Reading a helical target: which binder changes help?

The target is RsbT co-antagonist protein RsbRD N-terminal domain-containing protein, from unclassified Acidobacteriota.

Target sequence: MSSSTGRADFDRRVDTIEEAYEFFLAYASQGLPSDHSSATGQQIRQYLQGCDTALAGLGDFVLAFVDHAGLDQARYRAFVAVIERDARDAGAAIQLVLSLSAIGSQVIDNLNASIHLRALLTDLFLIDEVLKTASRA

Starting binder, a 92-residue minibinder: SRRSELRELYEIAKALAESGPDPNSVISRLAQRIAKKIEEALESDDPDDAYDELRQSVEGLLIVLLRHGSPEERKVAARLLERLDEMERENQ

The predicted pose of the binder on its target:
């Protein structure tokens, strides 16, 4: 198993999460009372599920990369725990929204305002920059 | 034309990405992502297809800042929302 294969999967998952959040912003702006009887409404559930799926195992790439690069395992493992907790919290919020019989723009606006997805994205941006910096050294 | 509207939308997204003494890095990155999509739409053969979705993405980002941003972010969001509304009135 090569780290480049794992890196591509990690990047694809991050892109999936970012694309979903962008769609959530668009959906929140539309003032829809529910996801029923519209093409956009069909898409919101697809994006929520796709985002949730992309959350699984985000820390695995970081741990595999750190192992292959011979980096400080202890500090990286501690931060991977942060990523995994934020991913679980984001997943819980997404699953709560998916449990609703109707998903309107207001509940998505509240999801967008919640800390969970933004905290996760901040974690992912930080670790990406840290890994780039460590590779240059 | 939709090209003119897309160019203005691009400028709004770029302003948001570069804005403020205290930008949210997630918001700034999303604004940059949206700006890139607008640029791609302007280079495409059929730019009108993407306009409504891109406008809604920009508006949604501004609303998040207006509702949940710092005082400086709220000022920027309010100003840029006014530009967006003005653009739409001019094309009525």

All structures and outcomes below are computed, not measured: the effect of each change is inferred from how a structure prediction model scores the interface.

1. Q: The starting binder is the current lead. Its R29, on helix 2, packs against the target's F125. R29I swaps this long, positively charged side chain for a shorter, greasy one. Does isoleucine serve as well beside an aromatic ring?

A: The change is predicted to be damaging, so the current lead keeps R29. The model finds no reliable placement for the variant, which leaves no new contacts to read. A likely reason is the loss of the positive charge, since the target carries many acidic residues near this helix.

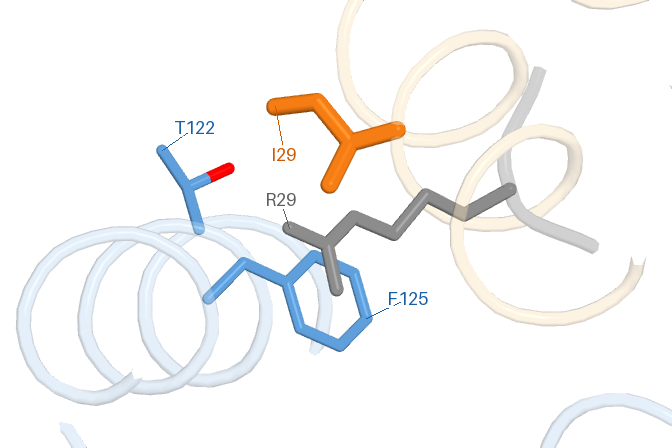
Close-up of R29I, with the binder's old side chain in gray, the new one in orange, and the target's T122 and F125 in blue. These views use one predicted model apiece and draw its polar contacts as dashes; the text goes by what most predictions agree on, which may be fewer bonds.

2. Q: Also on helix 2, the binder's I27 only grazes the target's R118. I27Q replaces a greasy side chain with a polar one of broadly similar size. How much does that matter at so light a contact?

A: Very little: the change is predicted to be tolerated, scoring about level with the current lead, which stays as it is. Q27 still only brushes R118, while the binder's R33 now also packs against the target's E19. With so little contact at stake, a small effect is perhaps to be expected.

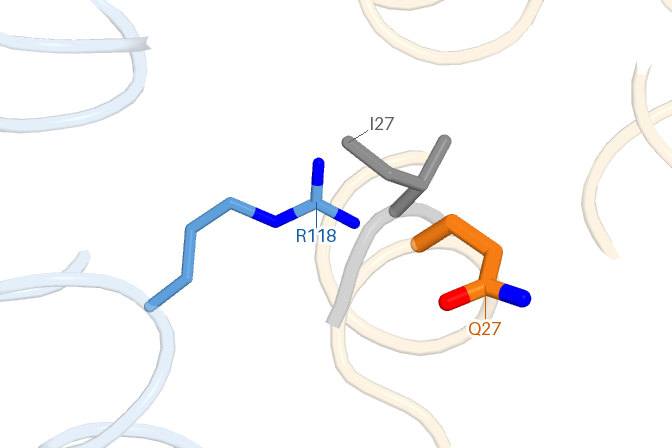
Close-up of I27Q on the binder, with the target's R118 drawn.

3. Q: On helix 3, the binder's G60 lies close to the target's L25 and S29 but makes only slight contact with them. G60Y puts a large aromatic side chain where there was none. Does it fill a gap or get in the way?

A: The variant is inferior by the score, and G60 remains in the current lead. The model no longer settles on a dependable pose, so tyrosine's contacts cannot be described. Sheer bulk is the probable problem, as glycine lets the two proteins sit close together here.

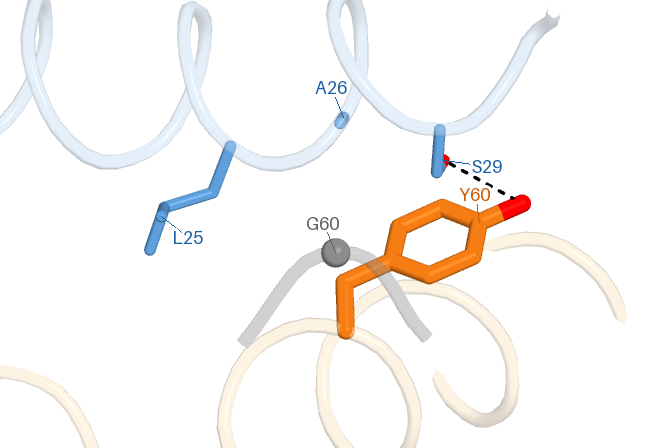
Close-up of G60Y on the binder, with the target's L25, A26 and S29 drawn.

4. Q: Position 29 comes up again. The current lead still has R29 packed on the target's F125, and R29Y would offer that ring another ring. Can aromatic character stand in for arginine?

A: It scores below the current lead, which is retained. Once more the prediction gives no trustworthy arrangement to inspect. Isoleucine and tyrosine differ greatly in shape yet both fall short, which fits the idea that arginine's positive charge matters here, though the contacts do not prove it.

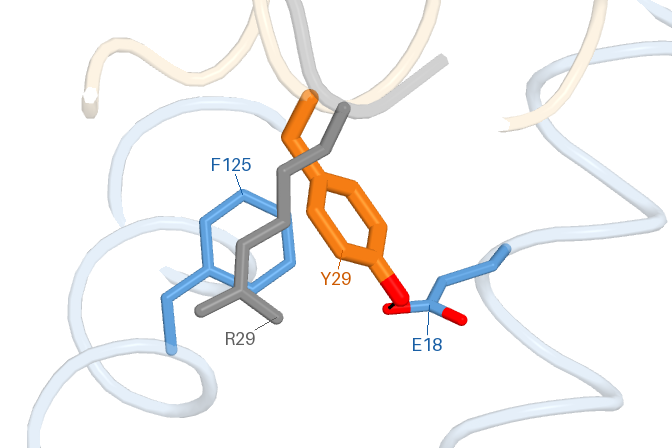
Close-up of R29Y on the binder, with the target's E18 and F125 drawn.

5. Q: Further along helix 2, the binder's K37 forms salt bridges with the target's E19 and E22, and also packs against E22. K37G removes the whole side chain. Can the interface do without it?

A: The change is predicted to be damaging, and K37 stays in the current lead. The model offers no confident placement of the variant. The simplest inference is that glycine, having no charge, leaves two acidic target residues without their partner.

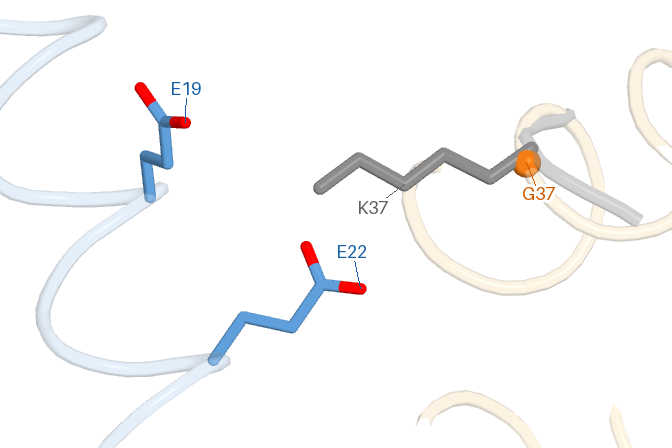
Close-up of K37G on the binder, with the target's E19 and E22 drawn.

6. Q: The binder's Q56, on helix 3, packs against the target's A26 and Q30 and hydrogen-bonds to Q30. Q56E keeps nearly the same size but adds a negative charge. Is the charge a problem here?

A: Apparently not, as the variant is tolerated and scores about the same; the current lead does not change. E56 keeps the packing and the hydrogen bond to Q30, and its backbone now hydrogen-bonds to the target's S29. Elsewhere, the binder's R33 also packs on E19. Similar size and polarity probably explain why so much is preserved.

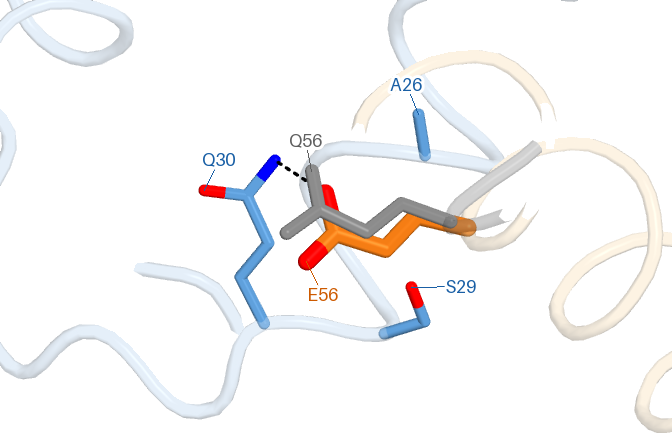
Close-up of Q56E on the binder, with the target's A26, S29 and Q30 drawn.

7. Q: Back on helix 2, the binder's L30 packs against one target residue, Y21. L30M exchanges a branched greasy side chain for a longer, unbranched one. What might the extra reach do?

A: The change is predicted to be strongly advantageous, scoring far above the current lead, so M30 is carried forward. M30 packs against the target's E18, Y21 and E22. Nearby, the binder's V26 gains packing on Y21, and its S57 now packs on and hydrogen-bonds to E22. Methionine's length and flexibility plausibly account for the wider contact.

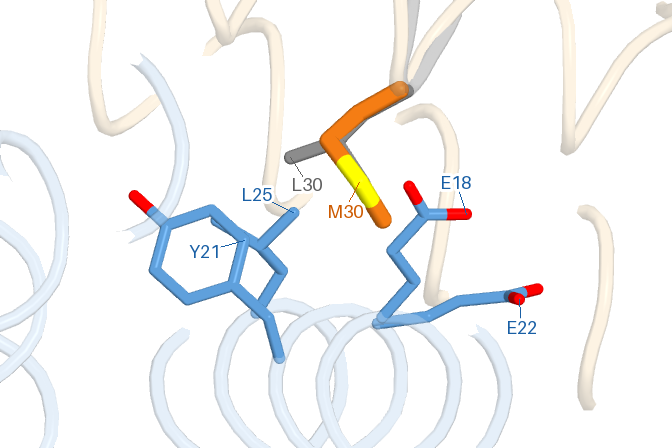
Close-up of L30M on the binder, with the target's E18, Y21, E22 and L25 drawn.

8. Q: In the current lead, now with M30, the binder's V26 packs against the target's Y21, R118, L121, T122 and F125. V26T is similar in size but brings a hydroxyl group. Does a polar group suit this place?

A: The variant is inferior by the score, and V26 is kept. T26 does gain hydrogen bonds, to T122 and to the backbone of R118 and T122, but its packing shrinks to R118 and L121. The binder's S57 loses its contacts with E22 and I63 its packing on S29, while the backbone of Q56 gains a hydrogen bond to S29. The likely cost is putting a polar group on a largely greasy surface.

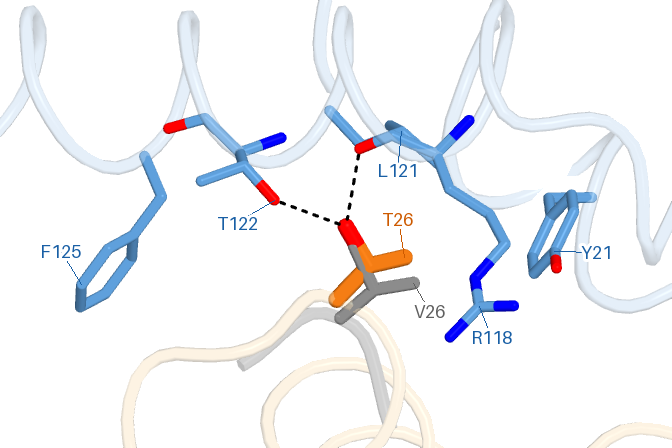
Close-up of V26T on the binder, with the target's Y21, R118, L121, T122 and F125 drawn.

9. Q: The binder's R33, on helix 2, forms salt bridges with four acidic target residues, D15, E18, E19 and E22, and packs against E18. R33I substitutes an uncharged, greasy side chain. How heavily does the design lean on this arginine?

A: Heavily, by this prediction: the change scores far below the current lead, which keeps R33. No reliable pose emerges for the variant. Isoleucine cannot form salt bridges, so four negative charges would lose a shared positive partner.

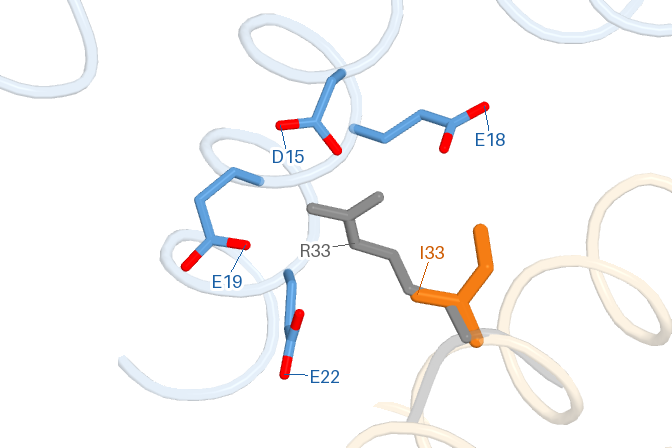
Close-up of R33I, with the variant laid onto the earlier design's pose and the target's D15, E18, E19 and E22 drawn.

10. Q: M30 in the current lead packs on the target's E18, Y21 and E22. M30I stays greasy but is shorter and branched. Is greasiness enough at this position?

A: Not quite, since the variant is predicted to be damaging and M30 stays. I30 still packs on E18 and Y21 but no longer reaches E22, and the binder's S57 also loses its packing on and hydrogen bond to E22. The shorter side chain is the likely reason.

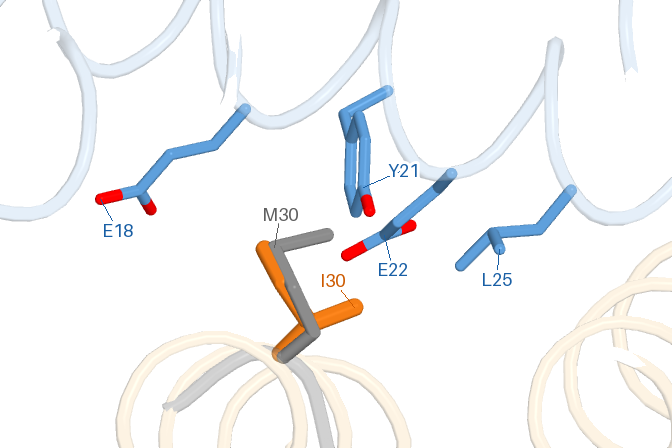
Close-up of M30I on the binder, with the target's E18, Y21, E22 and L25 drawn.

11. Q: The same M30 has two acidic target residues, E18 and E22, among its neighbors, along with Y21. M30R is long, like methionine, but positively charged. Could it profit from those acids?

A: The prediction says no: M30R is far inferior by the score, and the current lead is unchanged. The model reaches no confident arrangement. Charge alone would have seemed favorable here, so the contacts do not explain the result; perhaps the position needs an uncharged side chain.

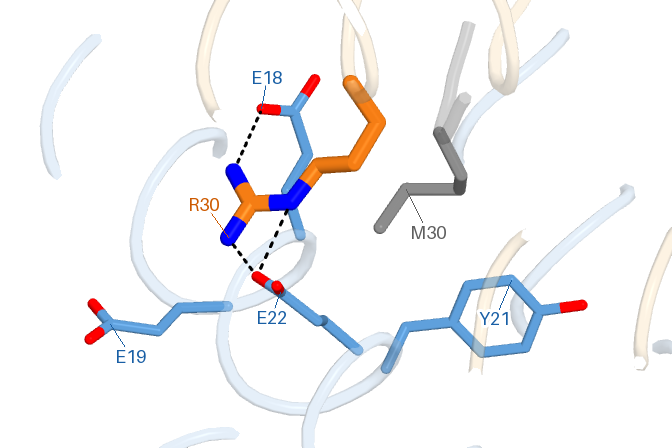
Close-up of M30R on the binder, with the target's E18, E19, Y21 and E22 drawn.

12. Q: On helix 3, the binder's R67 forms a salt bridge with the target's D109. R67Q is still polar but has no charge. Is polarity sufficient to hold this contact?

A: The variant scores below the current lead, so R67 is retained. Q67 makes only glancing contact with D109. The binder's R29 picks up a salt bridge with E18, but V26 loses its packing on Y21 and R118, and I63 loses its packing on S29. Loss of the charge pairing with D109 is the probable cause, and the new salt bridge does not make up for it.

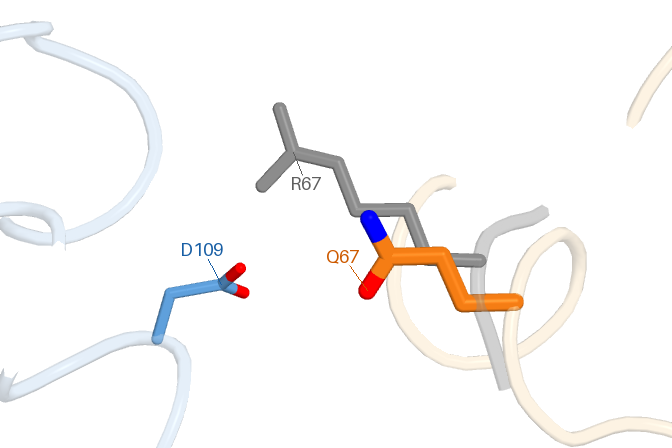
Close-up of R67Q on the binder, with the target's D109 drawn.

13. Q: The binder's R29, packed on the target's F125, is changed once more. R29D reverses the charge from positive to negative. What does that do on this acidic stretch of target?

A: It is predicted to be severely damaging, far below the current lead, which keeps R29. There is again no dependable pose. Repulsion between D29 and nearby acidic target residues is a reasonable inference, and it agrees with the smaller losses seen for the uncharged isoleucine and tyrosine.

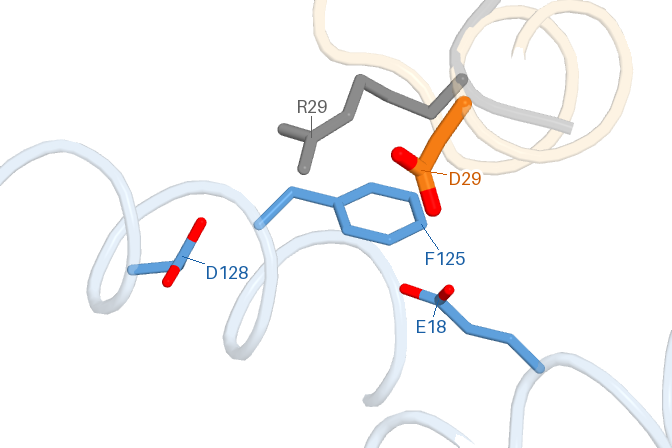
Close-up of R29D, with the variant laid onto the earlier design's pose and the target's E18, F125 and D128 drawn.

14. Q: K37 on the binder still bridges to the target's E19 and E22 and packs on E22. K37Y gives up the charge but, unlike glycine, supplies a big side chain. Does size compensate?

A: It does not: the change scores far below the current lead, and K37 remains. The model cannot place this variant with confidence. Since glycine and tyrosine both fail here, the missing positive charge is the likeliest common cause.

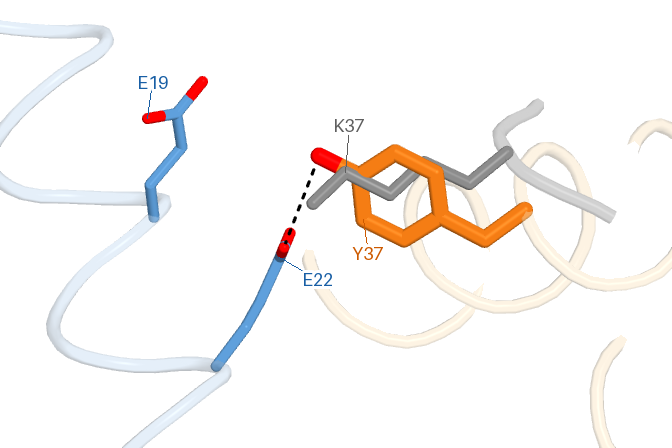
Close-up of K37Y on the binder, with the target's E19 and E22 drawn.

15. Q: The binder's Q56 packs on the target's A26 and Q30 and hydrogen-bonds to Q30. Q56M keeps the length but gives up the ability to form that bond through its side chain. How much is the bond worth?

A: Little, it seems, because the variant is tolerated, with a score about equal to the current lead's; Q56 stays. M56 still packs on A26 and Q30, though the hydrogen bond is gone. The retained packing may be what keeps the loss from showing.

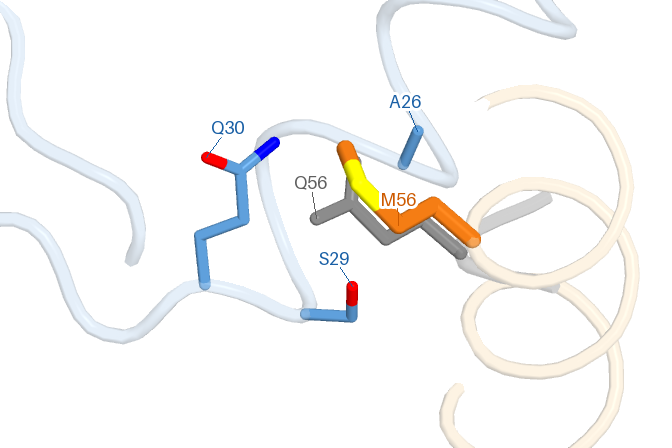
Close-up of Q56M on the binder, with the target's A26, S29 and Q30 drawn.

16. Q: On helix 3, the binder's V64 packs against the target's L25 alone. V64F replaces a small greasy side chain with a large aromatic one. Is there room for it?

A: There seems to be: the change is predicted to be highly advantageous, scoring far above the current lead, and F64 is carried forward. It packs on L25, N112 and A113. The binder's R67 also hydrogen-bonds to the backbone of A28, and H68 packs on D109, though E53 now sits near the like-charged E19. The larger greasy surface is the likely source of the gain.

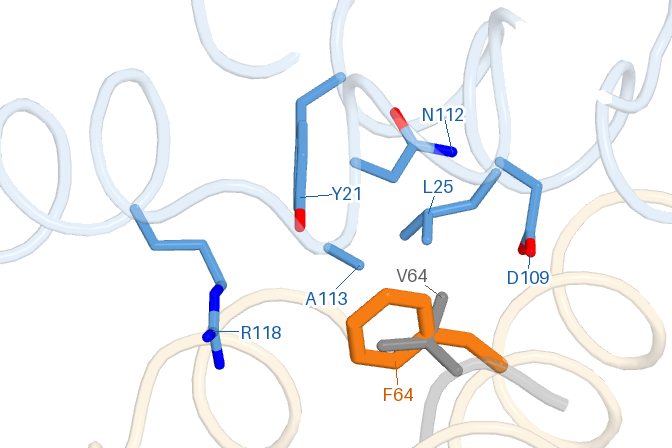
Close-up of V64F on the binder, with the target's Y21, L25, D109, N112, A113 and R118 drawn.

17. Q: The binder's K14, on helix 1, has no steady contact with the target. K14M removes its charge and makes it greasy. Can a change this far from the interface matter?

A: It is tolerated, scoring about the same, so the current lead stands with K14 in place. M14 makes no steady target contact either, which fits the absence of a clear effect.

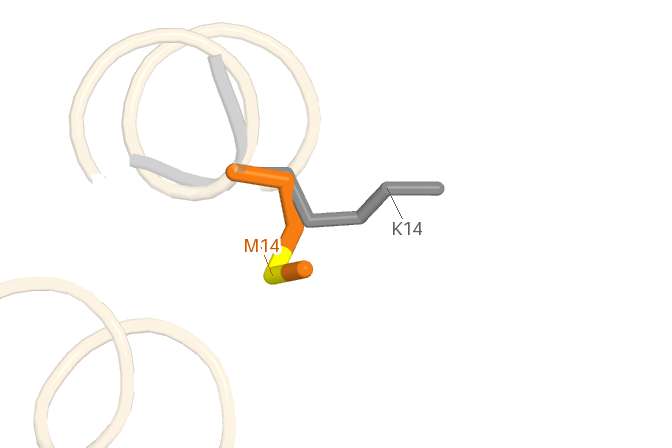
Close-up of K14M on the binder, with no target residue close enough to be drawn.

The overall best design is therefore the starting binder with L30M/V64F, predicted to be far better than the start.

Final binder: SRRSELRELYEIAKALAESGPDPNSVISRMAQRIAKKIEEALESDDPDDAYDELRQSVEGLLIFLLRHGSPEERKVAARLLERLDEMERENQ

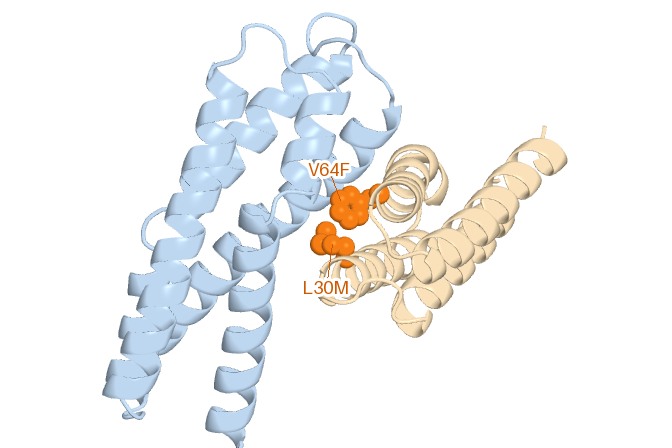
The whole final complex, with the target in pale blue, the binder in pale orange, and the side chains that differ from the start shown as orange spheres.

What does this target want from a binder? The predictions favor positive charge facing its acidic residues. On the binder's helix 2, R33 answers D15, E18, E19 and E22, and K37 answers E19 and E22; every uncharged replacement tried at these two positions loses. R67 on helix 3 plays a similar part with D109. Arginine is also preferred at position 29, beside F125, where a negative charge fares worst.

Between these charges, the target favors well-fitted greasy side chains. Position 30 does best with methionine, which is long, flexible and uncharged; leucine and isoleucine score lower, and arginine fails badly. Position 64 gains from phenylalanine, which spreads over L25, N112 and A113. Position 26 prefers valine to threonine, against a surface that includes Y21, L121 and F125.

Some positions are forgiving. Position 56 accepts glutamine, glutamate or methionine, all of which keep packing on A26 and Q30, while the single changes tried at positions 27 and 14 make little difference.

The predictions advise against removing positive charge opposite the acidic residues, placing negative charge at position 29, or adding bulk at G60. Size is not bad everywhere, as position 64 shows; it has to go where the target has room. Where the model found no reliable pose, the reasons remain inferences, and whether any of these designs truly binds is still unknown.